The target is a HypC/HybG/HupF family hydrogenase formation chaperone from Shewanella.

Target sequence: MCLSIPSRIVELHPEEQAVTVETLGVKRKVSSHLMDEQLALDDYVLIHIGFVMNKIDKADAEQSLALYQEIVAKMNEQEAQS

Starting antibody Fv, numbered sequentially along its heavy (H:) and light (L:) chains: VH: DVQLQESGPSLVKPSQTLSLTCSVTGDSITDKLWSWIRKFPGNRLEYMGYVYIGDVTGYNPSLKSRISITRDTSKNQYYLDLNSVTTEDTATYYCANEDMDYWGQGTLVTVSA VL: DIVLTQSPATLSVTPGNSVSLSCRASQSLLIDLHWYQQKSHESPRLLIKAAFTRESGIPSRFSGSGSGTDFTLSINSVETEDFGMYFCQQDFTELPTFGGGTKLEIK

All structures and binding outcomes here come from a model's predictions, and none has been measured.

What happens when the starting design takes H:V56I and L:A50E? H:V56 rests against the target's H33 (target residues carry no prefix), while L:A50 has no steady contact. Predicted affinity rises, and this mutant becomes the parent. H:I56 keeps the H33 contact, and L:E50 lies against C2 and hydrogen bonds to the backbone of L3. Reaching the target's N-terminus with a longer, polar side chain is a plausible source of the gain, though the two substitutions arrive together.

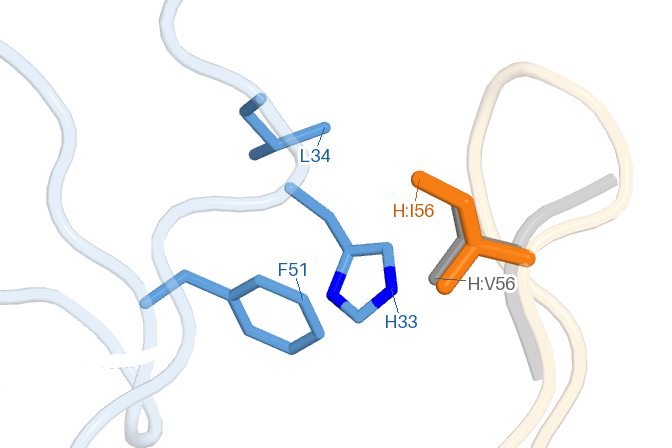
H:V56I near H33, L34 and F51, with the old side chain in gray, the new one in orange and target residues in blue. Here and below, any dashes link polar atoms that lie close in one sampled model; the discussion ignores those that don't recur across predictions.

How does the parent respond to H:Y52R with L:F92A? H:Y52 covers L34, I49 and F51. L:F92 sits against V26 and R28, with a backbone hydrogen bond to R28. The mutant is expected to be a far weaker binder, and the parent stays. The model cannot place it on the target with confidence, perhaps because aromatic rings are lost from two separate patches at once.

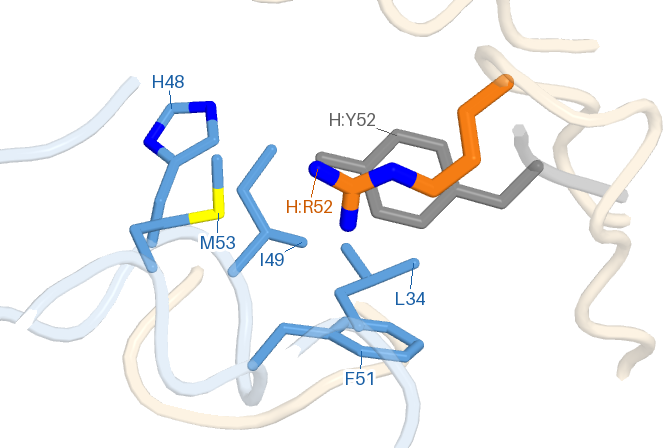
H:Y52R with the target's L34, H48, I49, F51 and M53.

What about L:S28I and L:D91L? L:S28 touches V26, and L:D91 only grazes I49 and G50. The pair is predicted to be harmful and is dropped. L:I28 still meets V26, but L:L91 finds no steady partner. Although H:I56 gains F51 and L:L30 gains L24, the salt bridge between L:D32 and R28 disappears, which may outweigh the added hydrophobic contact.

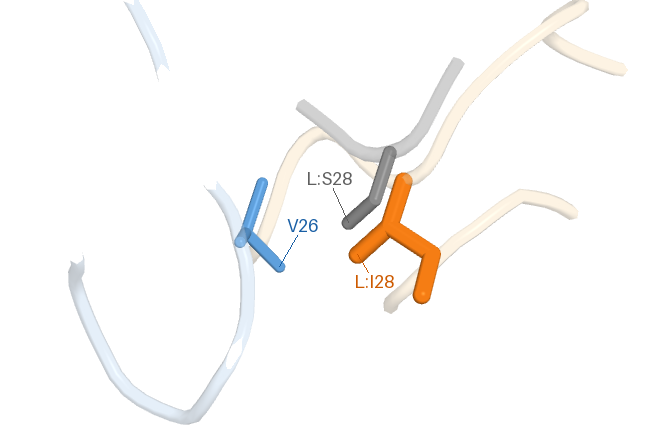
L:S28I beside the target's V26.

Where do H:I56V and L:F52S lead? H:I56 touches H33, and L:F52 lies on V72 and M75 of a target helix. Predicted affinity falls, so neither is kept. Valine still reaches H33, but serine loses the helix. L:I31 also leaves Y68 and L:S65 leaves E79, while H:D99 picks up M1. The phenylalanine probably helps seat the light chain along this helix.

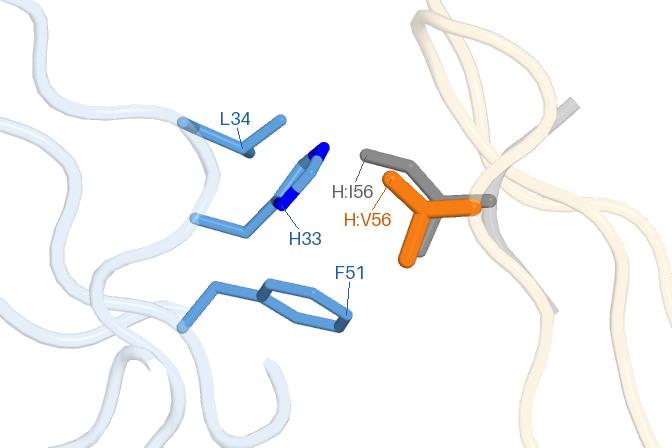
H:I56V with the target's H33, L34 and F51.

What is the effect of H:Y50L with H:Y52I? Both tyrosines contact F51, and H:Y52 also reaches L34 and I49. This mutant is expected to be a weaker binder and is set aside. H:L50 holds on to F51, but H:I52 retains only L34, and H:E98 shifts its packing from I49 to H48. The smaller aliphatic side chains seem to cover this patch less fully than the rings.

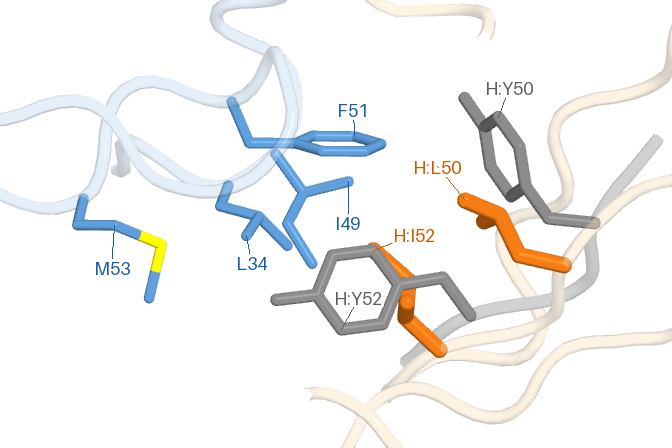
H:Y52I and H:Y50L with the target's L34, I49, F51 and M53.

How do L:S28T and L:E94Y fare? L:S28 meets V26, while L:E94 brushes S31, I49 and G50. Predicted affinity falls sharply, and the parent stands. Threonine keeps V26, and the tyrosine merely skims I49 and G50. H:I56 gains L34, but H:E98 loses its hydrogen bond to H48 and its contact with I49. The bulky ring may disturb that region, though the contacts do not fully explain so large a drop.

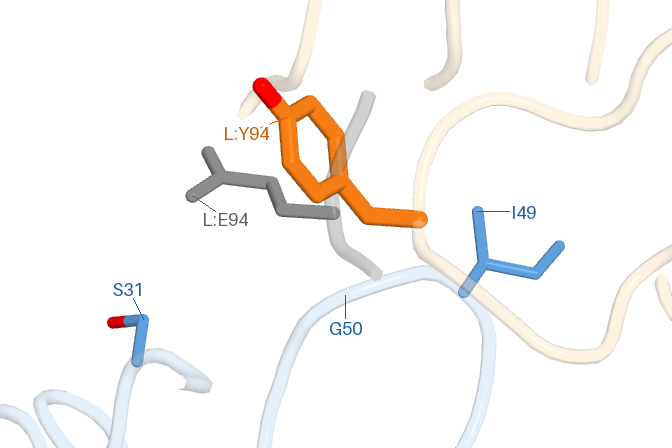
L:E94Y with the target's S31, I49 and G50.

What comes of H:Y50T and L:D91P? H:Y50 leans on F51, and L:D91 sits at the fringe of I49 and G50. Together they are predicted to be harmful, so both are discarded. Proline settles against I49 with a backbone hydrogen bond to G50, and H:D99 gains a hydrogen bond to H48. Threonine no longer reaches F51, however, and the new contacts apparently fail to make up for that.

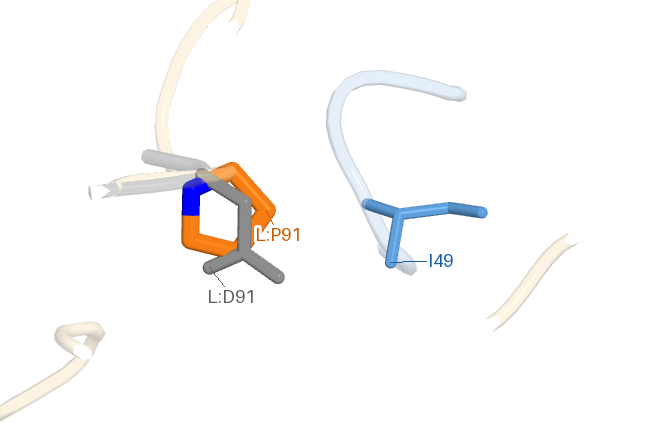
L:D91P next to the target's I49.

And L:D91M with L:F92H? The aspartate makes only glancing contact with I49 and G50, whereas the phenylalanine engages V26 and R28. A weaker binder is expected, and the parent is unchanged. Methionine hardly reaches I49, and the smaller, more polar histidine keeps R28 but loses V26. H:I56 gains F51, yet the L:D32 salt bridge to R28 breaks again. Either loss could contribute.

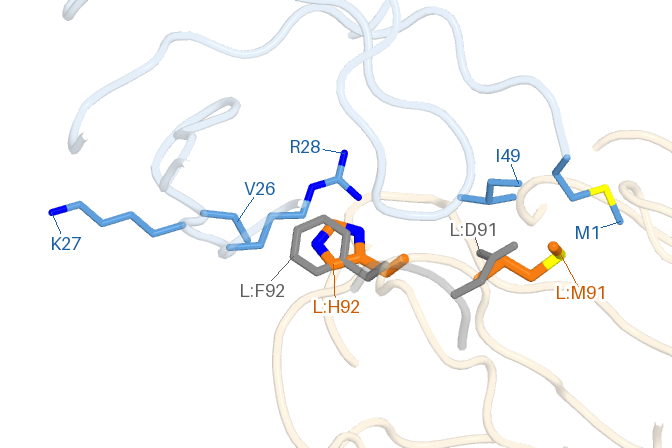
L:F92H and L:D91M with the target's M1, V26, K27, R28 and I49.

What do L:I31F and L:E50D do? L:I31 contacts Y68 and V72, and L:E50 holds C2 and the backbone of L3. The pair is predicted to be harmless but no improvement, so it is not adopted. L:F31 now meets I5, V72 and M75, while the shorter L:D50 touches M1 and lacks the hydrogen bond. L:S65 also loses E79. Gains and losses may roughly cancel.

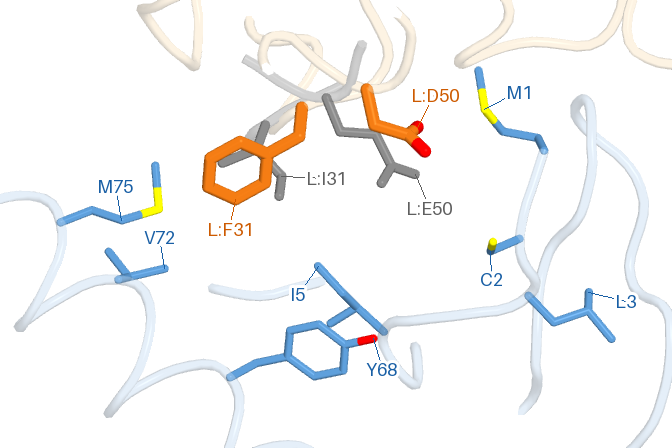
L:I31F and L:E50D with the target's M1, C2, L3, I5, Y68, V72 and M75.

What follows from H:Y50V and L:F92Q? The old rings lie against F51 and against V26 and R28, respectively. Predicted affinity falls steeply, and the parent remains. No reliable bound arrangement emerges. Removing both rings probably costs too much hydrophobic packing, but the blame cannot be divided between them.

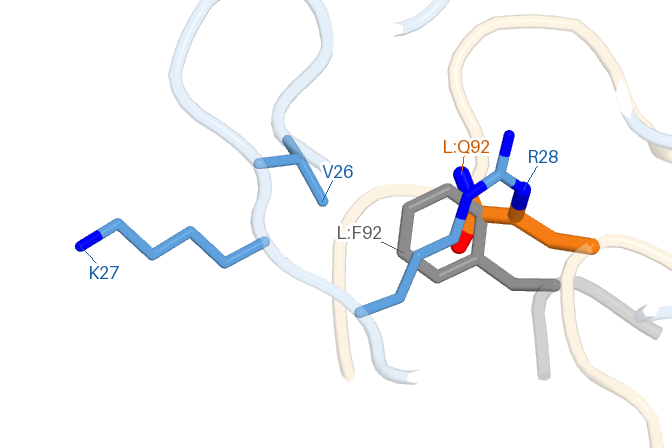
L:F92Q with the target's V26, K27 and R28.

How does L:I31F behave alongside L:F92Y? L:I31 touches Y68 and V72, and L:F92 touches V26 and R28. This mutant is expected to be a much weaker binder and is rejected. The model is again unsure where it sits. Since L:I31F was tolerated with a different partner, suspicion falls on the tyrosine, whose hydroxyl may be hard to accommodate, although the combination could also be responsible.

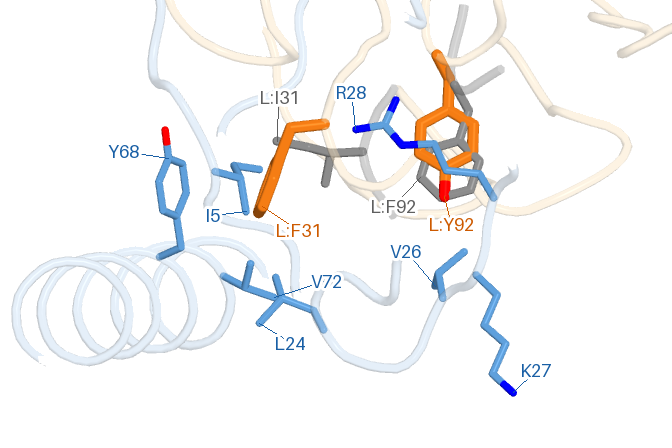
L:I31F and L:F92Y with the target's I5, L24, V26, K27, R28, Y68 and V72.

What happens with H:Y52D and L:T53F? H:Y52 spans L34, I49 and F51, while L:T53 just brushes M1. The pair is predicted to be helpful, and the mutant becomes the parent. H:D52 hydrogen bonds to H33, and L:F53 presses against M1. Nearby, H:L33 moves from I49 to F51, H:Y50 gains H33, and H:D99 takes over the H48 hydrogen bond from H:E98. The ring at H:52 is therefore dispensable here, perhaps because aspartate supplies a hydrogen bond not seen with arginine or isoleucine. The added packing on M1 may matter as much.

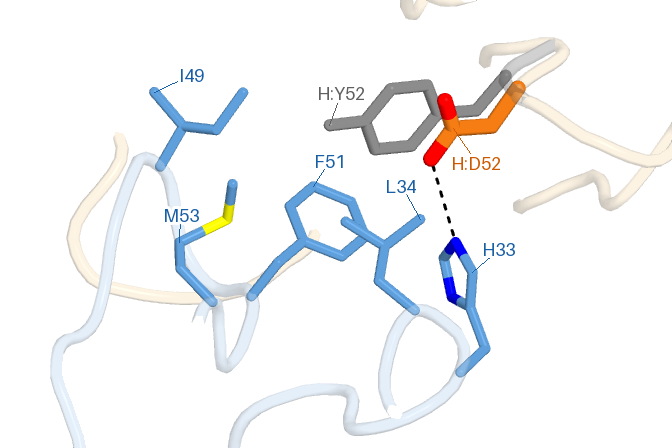
H:Y52D with the target's H33, L34, I49, F51 and M53.

How does this parent take H:L33G and L:D91E? H:L33 contacts F51, and L:D91 now lies against I49 with a backbone hydrogen bond to G50. Predicted affinity falls, and neither substitution is retained. Glutamate preserves the aspartate's contacts, but glycine has no side chain to offer F51. The L:D32 salt bridge to R28 also goes, as it did with leucine and methionine at L:91, though not with proline. Longer side chains there may unsettle that bridge.

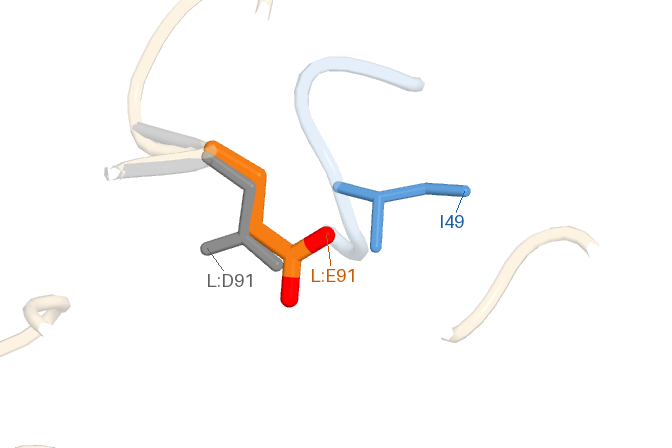
L:D91E beside the target's I49.

What about H:G54K with H:I56W? H:G54 has no lasting contact, and H:I56 touches H33. The mutant is expected to be a stronger binder and takes over as parent. Lysine runs along H33 and L34, hydrogen bonds to the H33 backbone and forms a salt bridge with D36. Tryptophan covers Q17 as well as H33. This wider grip on the loop likely outweighs losing the H:Y50 contact with H33 and the L:D91 bond to G50.

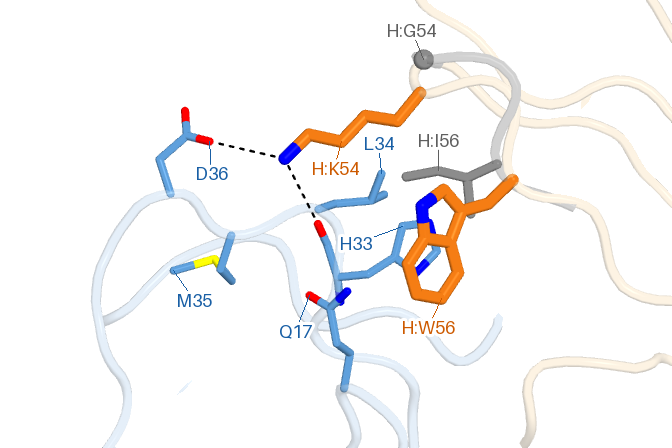
H:G54K and H:I56W with the target's Q17, H33, L34, M35 and D36.

What do H:K54R and H:W56V change? The lysine engages H33, L34 and D36, and the tryptophan Q17 and H33. Predicted affinity holds about level, so the parent is kept. Arginine preserves the D36 salt bridge and hydrogen bonds to the backbones of H33 and L34, while valine touches only H33. This suggests that a long, positive side chain at H:54 matters more than bulk at H:56, unless arginine is compensating for the lost ring.

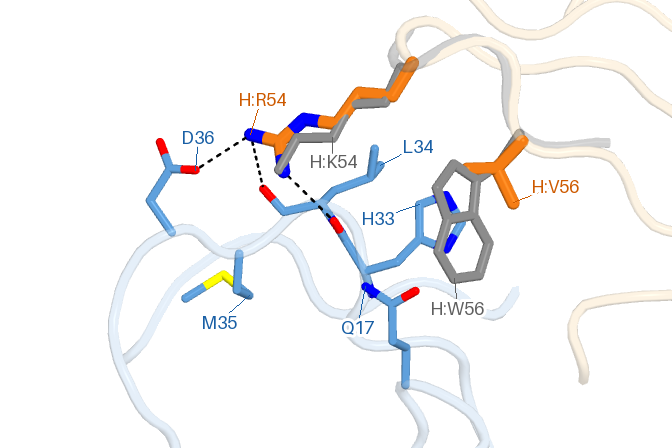
H:K54R and H:W56V with the target's Q17, H33, L34, M35 and D36.

The best design overall carries H:Y52D, H:G54K, H:V56W, L:A50E and L:T53F. Its interface is modelled with confidence, and it is expected to be a far stronger binder than the starting antibody.

Final sequence: VH: DVQLQESGPSLVKPSQTLSLTCSVTGDSITDKLWSWIRKFPGNRLEYMGYVDIKDWTGYNPSLKSRISITRDTSKNQYYLDLNSVTTEDTATYYCANEDMDYWGQGTLVTVSA VL: DIVLTQSPATLSVTPGNSVSLSCRASQSLLIDLHWYQQKSHESPRLLIKEAFFRESGIPSRFSGSGSGTDFTLSINSVETEDFGMYFCQQDFTELPTFGGGTKLEIK

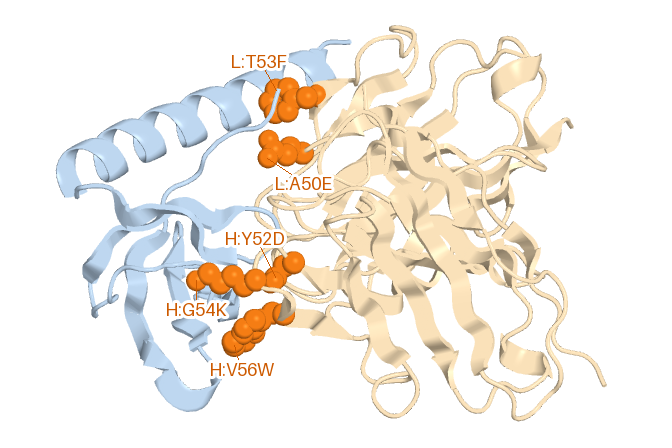
The final complex, with the target in pale blue, the binder in pale orange and side chains that differ from the start as orange spheres.

On the heavy chain, the predictions favor lysine or arginine at H:54 to reach D36, aspartate at H:52 to bond with H33, and tyrosine at H:50 and leucine at H:33 against F51. H:56 accepts hydrophobic side chains of varied size. On the light chain, they favor phenylalanine at L:92 against V26 and R28, at L:52 against the helix and at L:53 against M1. An acidic residue at L:50 suits the N-terminus, and L:D32 pairs with R28.

The changes to avoid, each seen only as part of a pair, are replacing L:F92 even with tyrosine, shrinking L:F52, H:Y50 or H:L33, putting tyrosine at L:94, and substituting L:D91. Across these mutants, the predictions favor extending the interface toward D36 and the N-terminus while preserving the contacts with V26, R28, F51 and the helix.